# Fitting a minibinder to a DUF2461 protein

The surface our binder covers belongs to a DUF2461 domain-containing protein from Bacillota. It consists of strands bearing aromatic side chains, bordered by loops that mix charged and nonpolar residues. Every structure and outcome we discuss comes from prediction, and none from measurement.

The target: MFQGFSEGTIQFLQGLKENNNKAWFEANKPTYQNFVQEPLRELVDELGPFMLSIDALFEISPKKAISRINRDIRFSHDKSPYRSNMWISFKRQYLDWKAEPTYFFEIFPDFYRYGMGFYCTPRETMDKLREMIDEKKKDFQQIHHLYQSQNIFRIEGEKYKRILNANLTAELNEWYQRKEVYFVCNRNIDELLFEKELVPVLRDGFKILEPFYHYFLRLKK

The starting binder, 67 residues long: FIGESPEDRKDYREYMRKELRKLGFTDEEIEEIIDDPLMLHFLVETFDEMSDEEKKKLEKFLRGFLR

A model of the two together, with the target as the first chain:
């Protein structure tokens, strides 16, 4: 049963960031297993059944939901073999998941965050979103109102440098100008991270995002 | 987004610029290809394992994408 992360979790991630090599990782592997892997597995087990109420097609097994710690360094100038951040993600198993909306929780050495968005937002999806904004579609207006009526999540993601529509408000351009989109709550390392109450906080947040999840899922059709 | 560093994305784009230039794409075409996050991700995952024949098929595919 998930009881919260621990200071050992943060200390391990900080230590890995500062000593990012195989020898250090292998010497500290029991700490990784106990303070990183096990709490993440427990968190997936606690959240999984609830996430199926949002989308019955979500993959909820810890093995598929939890990120790998190894980096793909084939093309990177930074040859550090490990990530110092870990995440869980809930996504459909049988689709091209990188192009579908995905829920996530991610922990770094110095902060954590949770939300929903695309790993790789398709241009077609963003073009359809822009079309709905241009045509003042009721479905978008409803989603925009829901976004404005909550203060936990912020829309984020890379924007075009060039202004696509000079006639829109700043609020609408927070949607219109994006290449990529996700909704995120960023939190400093705080007592909540170390408490079992993290689970209901994440459930409540993911529930808030449910209309946005289904909106973006349908937008591809 | 999740798990991806801005510096790694920059390195991936630079690697793909070099490789796509070798295939004969213009700078404008290259930027359009690598600016698409799905296309960049696909290329990073697959390009280094492609044979010369597979790269020819890729070129045809990318020309269709650019239309």
């Amino acid at each position: 049963m998930f009881q919260g992360f621990s200071e050992g979790t943060i200390q391990f991630l900080q230590g890995l960031k500062e000593n990012n090599n195989k020898a250090w990782f292998e010497a500290n592997k029991p700490t990784y297993q106990n303070f990183v892997q096990e709490p993440l597995r427990e968190l997936v087990d606690e959240l999984g059944p609830f996430m199926l109420s949002i989308d019955a097609l979500f993959e909820i097994s810890p093995k598929k939901a939890i990120s790998r710690i190894n980096r793909d360094i084939r093309f990177s100038h930074d040859k550090s073999p490990y990530r110092s951040n870990m995440w869980i993600s809930f996504k459909r198993q049988y689709l091209d998941w990188k192009a579908e909306p995905t829920y996530f929780f991610e922990i770094f050495p110095d902060f954590y965050r949770y939300g929903m968005g695309f790993y790789c937002t398709p241009r077609e999806t963003m073009d359809k979103l822009r079309e709905m904004i241009d045509e003042k579609k009721k479905d978008f207006q409803q989603i925009h109102h829901l976004y404005q009526s909550q203060n936990i999540f912020r829309i984020e993601g890379e924007k075009y440098k060039r202004i696509l529509n000079a006639n829109l408000t700043a609020e609408l351009n927070e949607w219109y100008q994006r290449k990529e989109v996700y909704f995120v709550c960023n939190r400093n390392i705080d007592e909540l991270l170390f408490e079992k109450e993290l689970v209901p906080v994440l459930r409540d947040g993911f529930k808030i995002l449910e209309p946005f999840y289904h909106y973006f899922l349908r937008l591809k059709k | 987004f999740i798990g991806e560093s801005p510096e790694d994305r920059k390195d991936y784009r630079e690697y793909m610029r070099k490789e796509l230039r070798k295939l004969g794409f213009t700078d404008e075409e290259i930027e359009e290809i690598i600016d698409d996050p799905l296309m960049l991700h696909f290329l990073v995952e697959t390009f280094d394992e492609m044979s010369d024949e597979e790269k020819k098929k890729l070129e045809k595919f990318l020309r269709g994408f650019l239309r």

At the outset, binder Phe1 and Ile2 lie among target Trp87, Phe104 and Tyr119. The binder's first and third helices meet target Phe75, while its second reaches target Arg123 and Lys179. Each trial makes substitutions in the best binder so far, which we call the reference.

## Trial 1: phenylalanine 1 to methionine, leucine 38 to alanine

Predicted binding is stronger, and both substitutions enter the reference. At the binder's tip, methionine keeps target Tyr119 but gives up neighbours including Phe104 and Tyr182. In the third helix, alanine keeps target Cys120 and releases Ala99 and Pro122. These thinner contacts don't readily explain the gain, although binder Asp35 adds a backbone hydrogen bond to target Lys179.

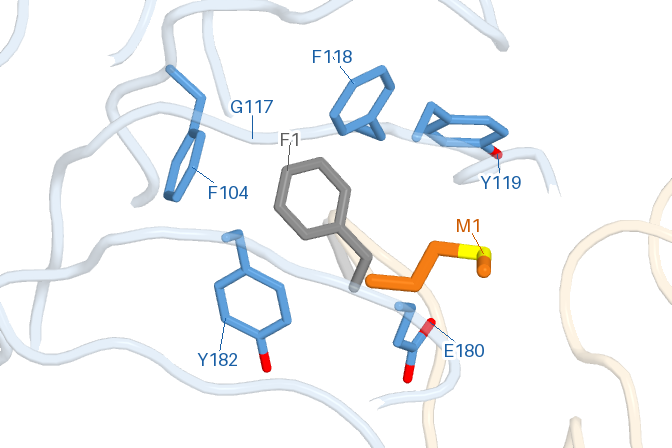
Phenylalanine 1 to methionine near target Phe104 and Tyr119, with the old side chain gray, the new orange and target residues blue. In every panel, a dashed line is a polar contact in that particular model; the text goes by what most predictions agree on, which may be fewer bonds.

## Trial 2: isoleucine 2 to valine, valine 44 to alanine, phenylalanine 65 to tyrosine

The modelled interface deteriorates. Binder Val2 keeps the same aromatic partners, and Tyr65, in the fourth helix, reaches target Trp97 while hydrogen bonding to Arg123. Binder Ala44, however, loses target Phe75, which may contribute.

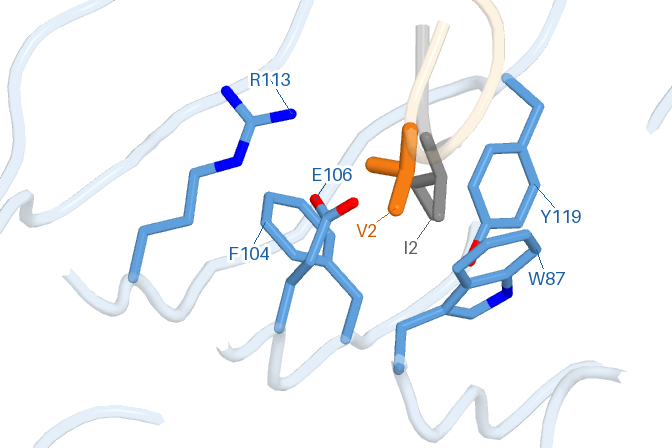
Isoleucine 2 to valine, beside target Trp87, Phe104 and Tyr119.

## Trial 3: isoleucine 2 to histidine, glycine 3 to glutamate, alanine 38 to valine

Predicted affinity is far lower, and the binder cannot be placed reliably. In the reference, binder Ile2 sits among aromatic rings and the Gly3 backbone bonds to target Arg83 and Glu106. A polar histidine, or a negative charge near Glu106, could upset that arrangement.

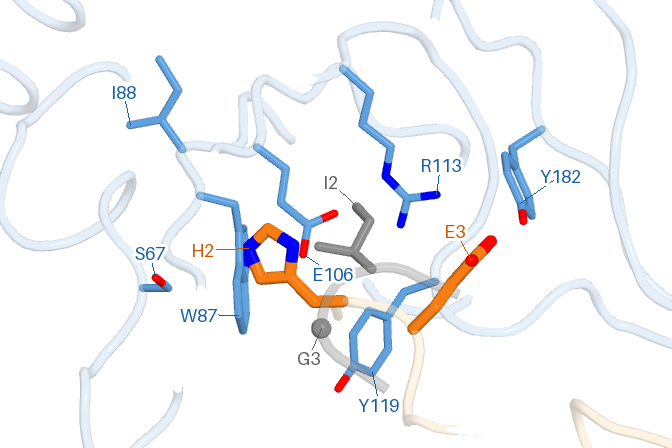
Isoleucine 2 to histidine and glycine 3 to glutamate, laid onto the earlier pose near target Trp87 and Glu106.

## Trial 4: methionine 1 to glycine, isoleucine 2 to tryptophan, glutamate 32 to tyrosine

This variant is expected to be a stronger binder, so it becomes the reference. The broad ring of binder Trp2 retains isoleucine's partners and adds target Tyr182. Binder Gly1 trades side-chain packing for backbone hydrogen bonds to target Tyr119 and Glu180. In the second helix, tyrosine lies against target Arg123 and hydrogen bonds to it, where glutamate only grazed it. Any of these could contribute.

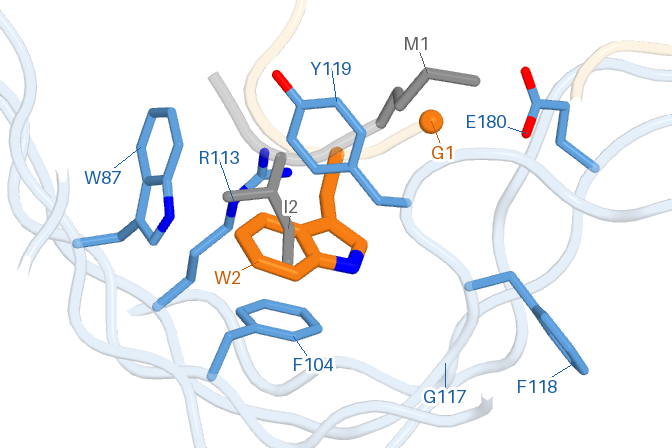
Isoleucine 2 to tryptophan and methionine 1 to glycine, with target Trp87, Tyr119 and Glu180.

## Trial 5: tyrosine 15 to tryptophan, aspartate 36 to tryptophan

Predicted binding is much weaker, with no dependable complex to inspect. In the reference, binder Tyr15 touches target Phe75, and binder Asp36, in a loop, hydrogen bonds to the backbone of target Arg123. Tryptophan may be too bulky at either site.

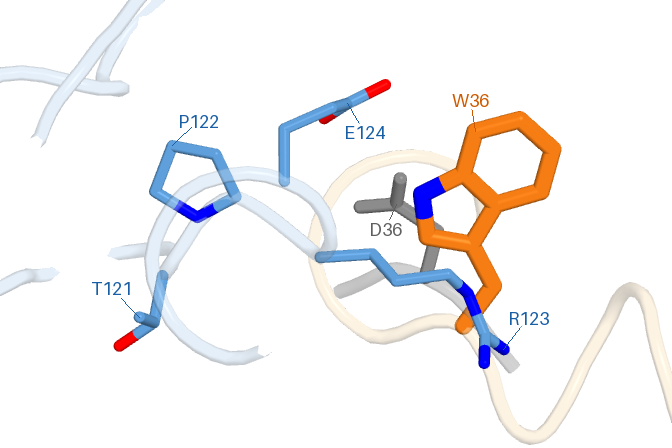
Aspartate 36 to tryptophan, beside target Pro122 and Arg123.

## Trial 6: aspartate 8 to asparagine, aspartate 36 to serine

The modelled interface deteriorates sharply, leaving the binder's position uncertain. Both substitutions remove a negative charge. That plausibly costs binder Asp8's salt bridge to target Arg71 and Asp36's hold on the target backbone.

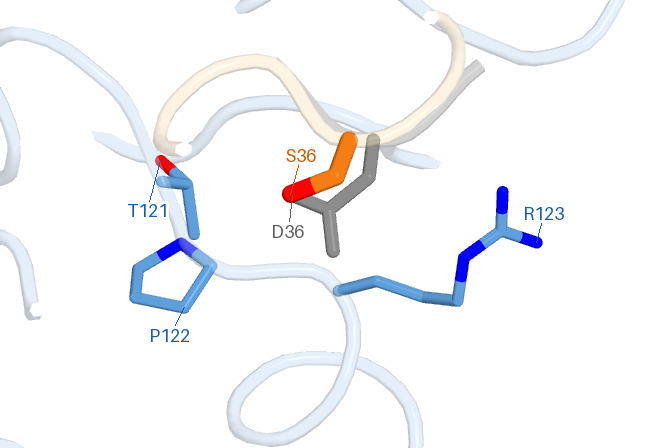
Aspartate 36 to serine, near target Thr121, Pro122 and Arg123.

## Trial 7: tryptophan 2 to proline, tyrosine 15 to phenylalanine, aspartate 48 to leucine

Here predicted affinity is lower. Proline loses target Tyr182, and binder Gly1 loses its hydrogen bonds, perhaps because proline constrains the neighbouring backbone. Binder Phe15 and Leu48 both keep target Phe75, so suspicion falls mainly on the tip.

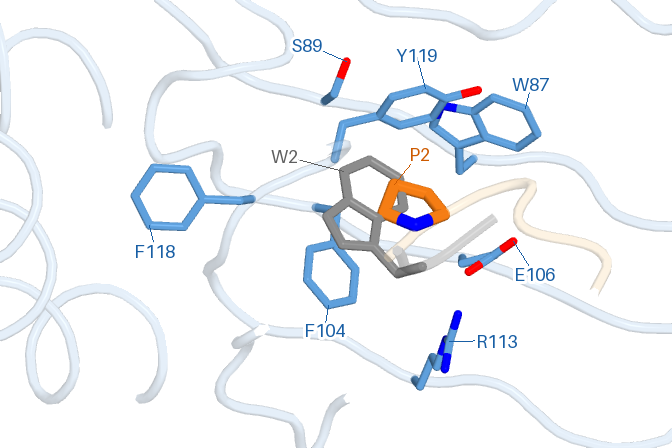
Tryptophan 2 to proline, among target Trp87, Phe104 and Tyr119.

## Trial 8: tryptophan 2 to phenylalanine, glutamate 4 to phenylalanine, aspartate 11 to serine

We get weaker predicted binding. Binder Phe2 exchanges target Tyr182 for Thr102, and binder Phe4 adds target Cys120, but the tip again loses its backbone bonds. In the first helix, serine gives up aspartate's hydrogen bonds to target His77. The new packing apparently cannot repay these losses.

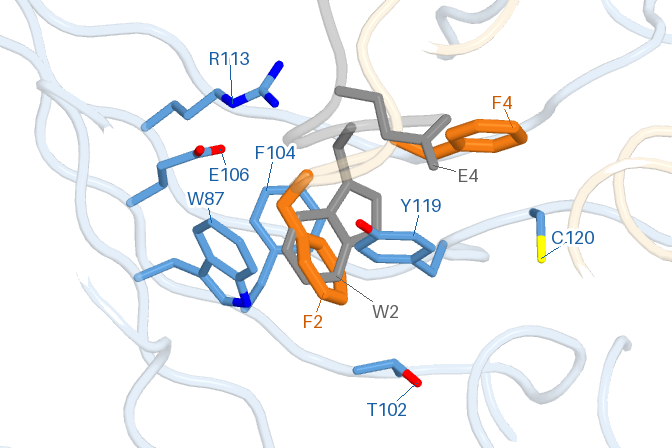
Tryptophan 2 and glutamate 4, each to phenylalanine, near target Trp87, Tyr119 and Cys120.

## Trial 9: tryptophan 2 to valine, aspartate 11 to tyrosine, aspartate 36 to isoleucine

This is expected to be a far weaker binder, and no trustworthy arrangement emerges. It removes the tip's large ring along with the carboxylates that bond to target His77 and Arg123, so we cannot apportion blame.

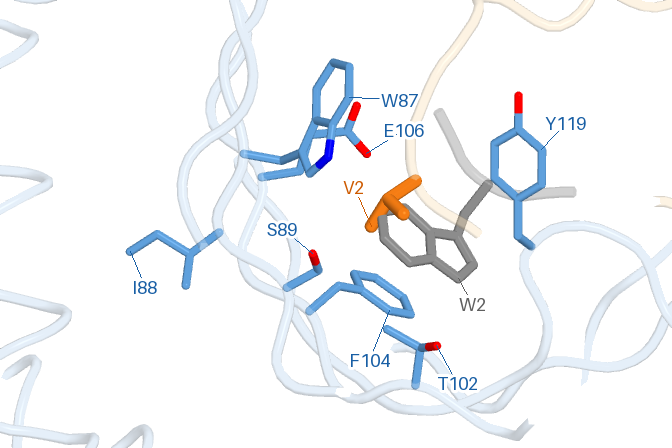
Tryptophan 2 to valine, facing target Trp87, Phe104 and Tyr119.

## Trial 10: tryptophan 2 to isoleucine, tyrosine 32 to glutamate

Predicted affinity is much lower, without a credible placement. This undoes trial 4 except for binder Gly1. Glycine alone therefore seems insufficient: it appears to need tryptophan among the target's aromatics, tyrosine against target Arg123, or both.

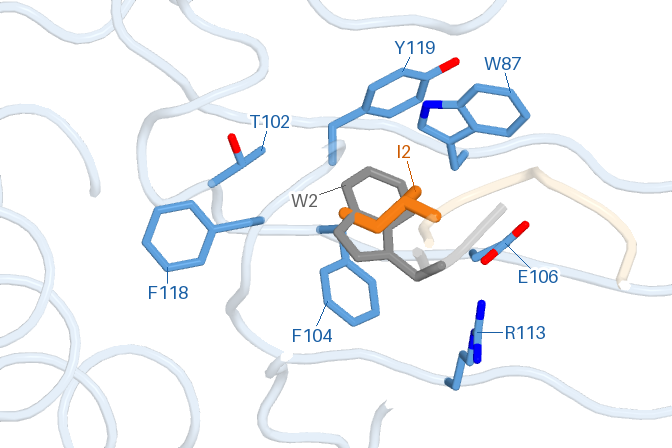
Tryptophan 2 to isoleucine, near target Trp87, Phe104 and Phe118.

## Trial 11: tyrosine 12 to lysine, proline 37 to glycine, aspartate 48 to leucine

The modelled interface improves, and we carry all three forward. At the start of the third helix, glycine replaces proline's packing with a backbone hydrogen bond to target Thr121, possibly using the amide hydrogen that proline lacks. Binder Lys12 rests against target Phe75, which tyrosine only brushed, and binder position 48 shifts from target Phe75 to Arg74. Farther away, binder Trp2 gains bonds to the backbone of target Gly117 and Phe118. No single substitution can claim the credit.

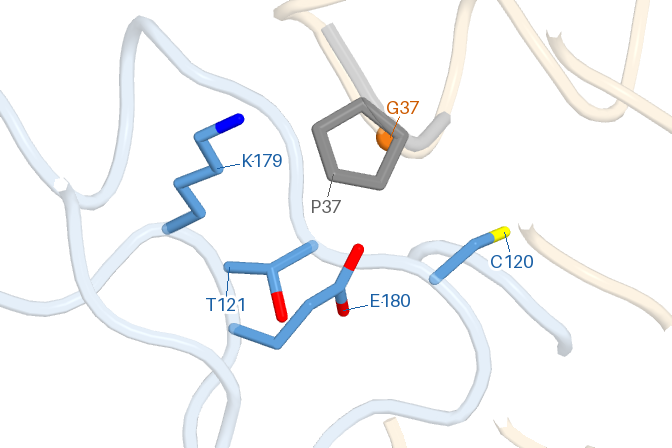
Proline 37 to glycine, beside target Cys120 and Thr121.

## Trial 12: tyrosine 32 to valine, aspartate 35 to serine

Against the new reference, predicted binding is weaker. Valine hardly reaches target Arg123. Serine still touches target Lys179, but loses aspartate's salt bridges to it and Arg123, plus the hydrogen bond to target Tyr160. This basic patch seems to reward reach and negative charge.

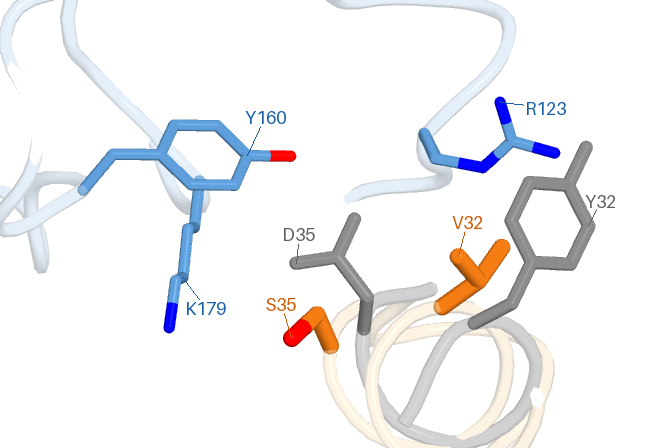
Aspartate 35 to serine and tyrosine 32 to valine, with target Arg123, Tyr160 and Lys179.

## Trial 13: tyrosine 15 to phenylalanine, valine 44 to glycine, lysine 57 to glutamate

Predicted affinity is essentially unchanged, and the reference stays. Binder Phe15 keeps target Phe75, suggesting the hydroxyl is dispensable. Binder Gly44 largely lets go of that ring, and position 57 has no lasting target contact either way. The contacts don't explain why the lost packing is tolerated.

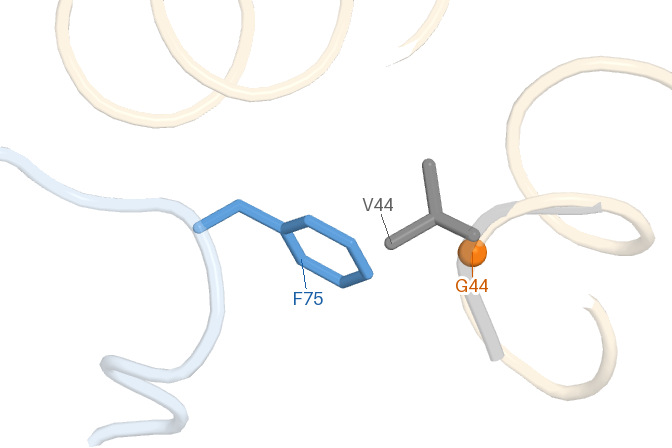
Valine 44 to glycine, beside target Phe75.

## Trial 14: glutamate 4 to isoleucine, tyrosine 15 to phenylalanine, valine 44 to glycine

With this combination, the modelled interface deteriorates. Binder Phe15 again keeps target Phe75, while binder Gly44 trades it for a backbone bond to target Arg74. The difference from trial 13 lies at binder positions 4 and 57, yet isoleucine, like glutamate, only skims target Tyr119. The cause remains unclear.

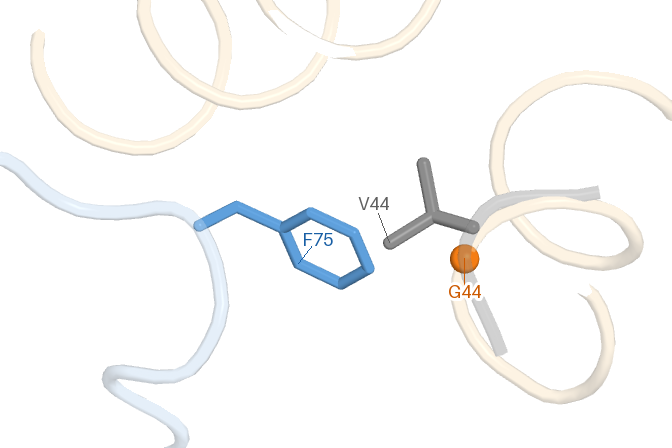
Valine 44 to glycine, shown with target Phe75.

## Trial 15: tryptophan 2 to serine, aspartate 11 to alanine, tyrosine 32 to glutamate

Predicted binding is far weaker, and the complex is too uncertain to read. Serine presumably leaves the aromatic pocket unfilled, alanine's side chain cannot hydrogen bond to target His77, and glutamate offers target Arg123 no ring.

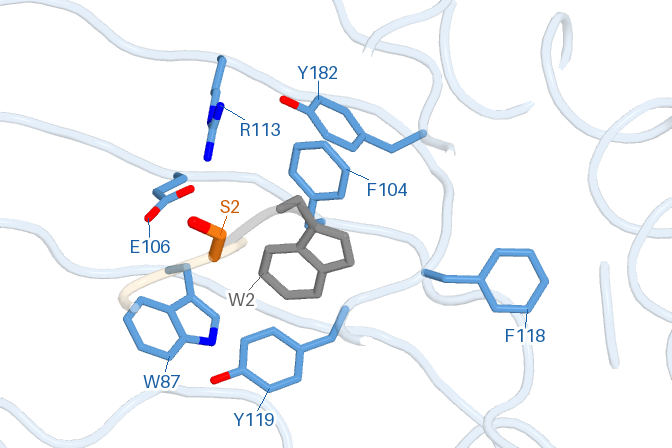
Tryptophan 2 to serine, among target Trp87, Phe104 and Tyr182.

## Trial 16: glycine 1 to glutamate, glycine 37 to tyrosine, valine 44 to isoleucine

We expect a much weaker binder. Binder Glu1 puts negative charge beside target Glu180, and binder Trp2 loses its bonds to target Gly117 and Phe118. Binder Tyr37 keeps the bond to target Thr121 and adds contacts, while binder Ile44 retains target Phe75. Repulsion at the tip is thus a plausible, unproven cause.

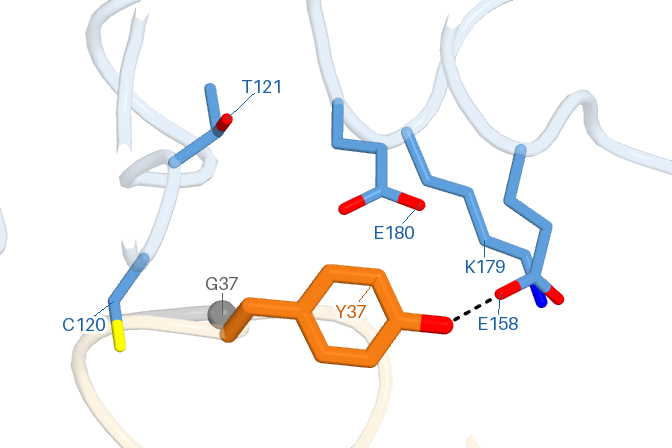
Glycine 37 to tyrosine, near target Thr121, Glu158 and Lys179.

## What this target wants

The overall best design comes from trial 11 and includes the changes surviving from trials 1 and 4. Its interface is confidently modelled, and its predicted binding is far stronger than the starting binder's.

Its sequence: GWGESPEDRKDKREYMRKELRKLGFTDEEIEYIIDDGAMLHFLVETFLEMSDEEKKKLEKFLRGFLR

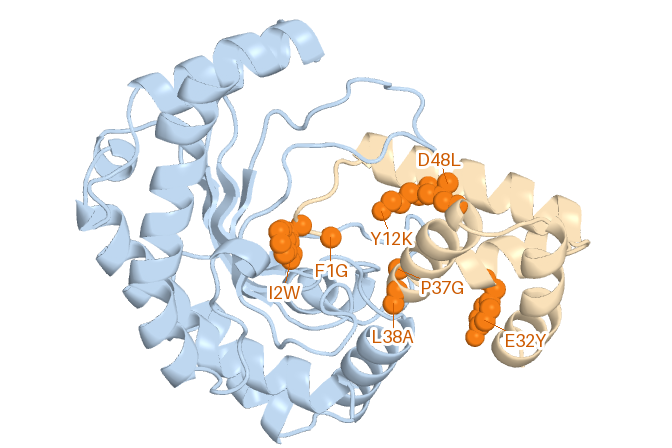
The final complex, target pale blue and binder pale orange, with side chains that differ from the start as orange spheres.

The predictions favor tryptophan at binder position 2, filling the pocket around target Trp87, Phe104 and Tyr182 and bonding to the nearby backbone. They favor designs with glycine at binder positions 1 and 37, where the two backbones meet.

Around target Arg123, the favored binder residues are an aromatic Tyr32 and acidic Asp35 and Asp36. Binder Asp8 and Asp11 supply carboxylates to target Arg71 and His77. Target Phe75 takes nonpolar contact from binder positions 12, 15 and 44, with some latitude.

The predictions discourage shrinking binder Trp2 or Tyr32, stripping those aspartates, or placing an acid at the tip beside target Glu180. Because the substitutions come in groups, each of these preferences remains an inference.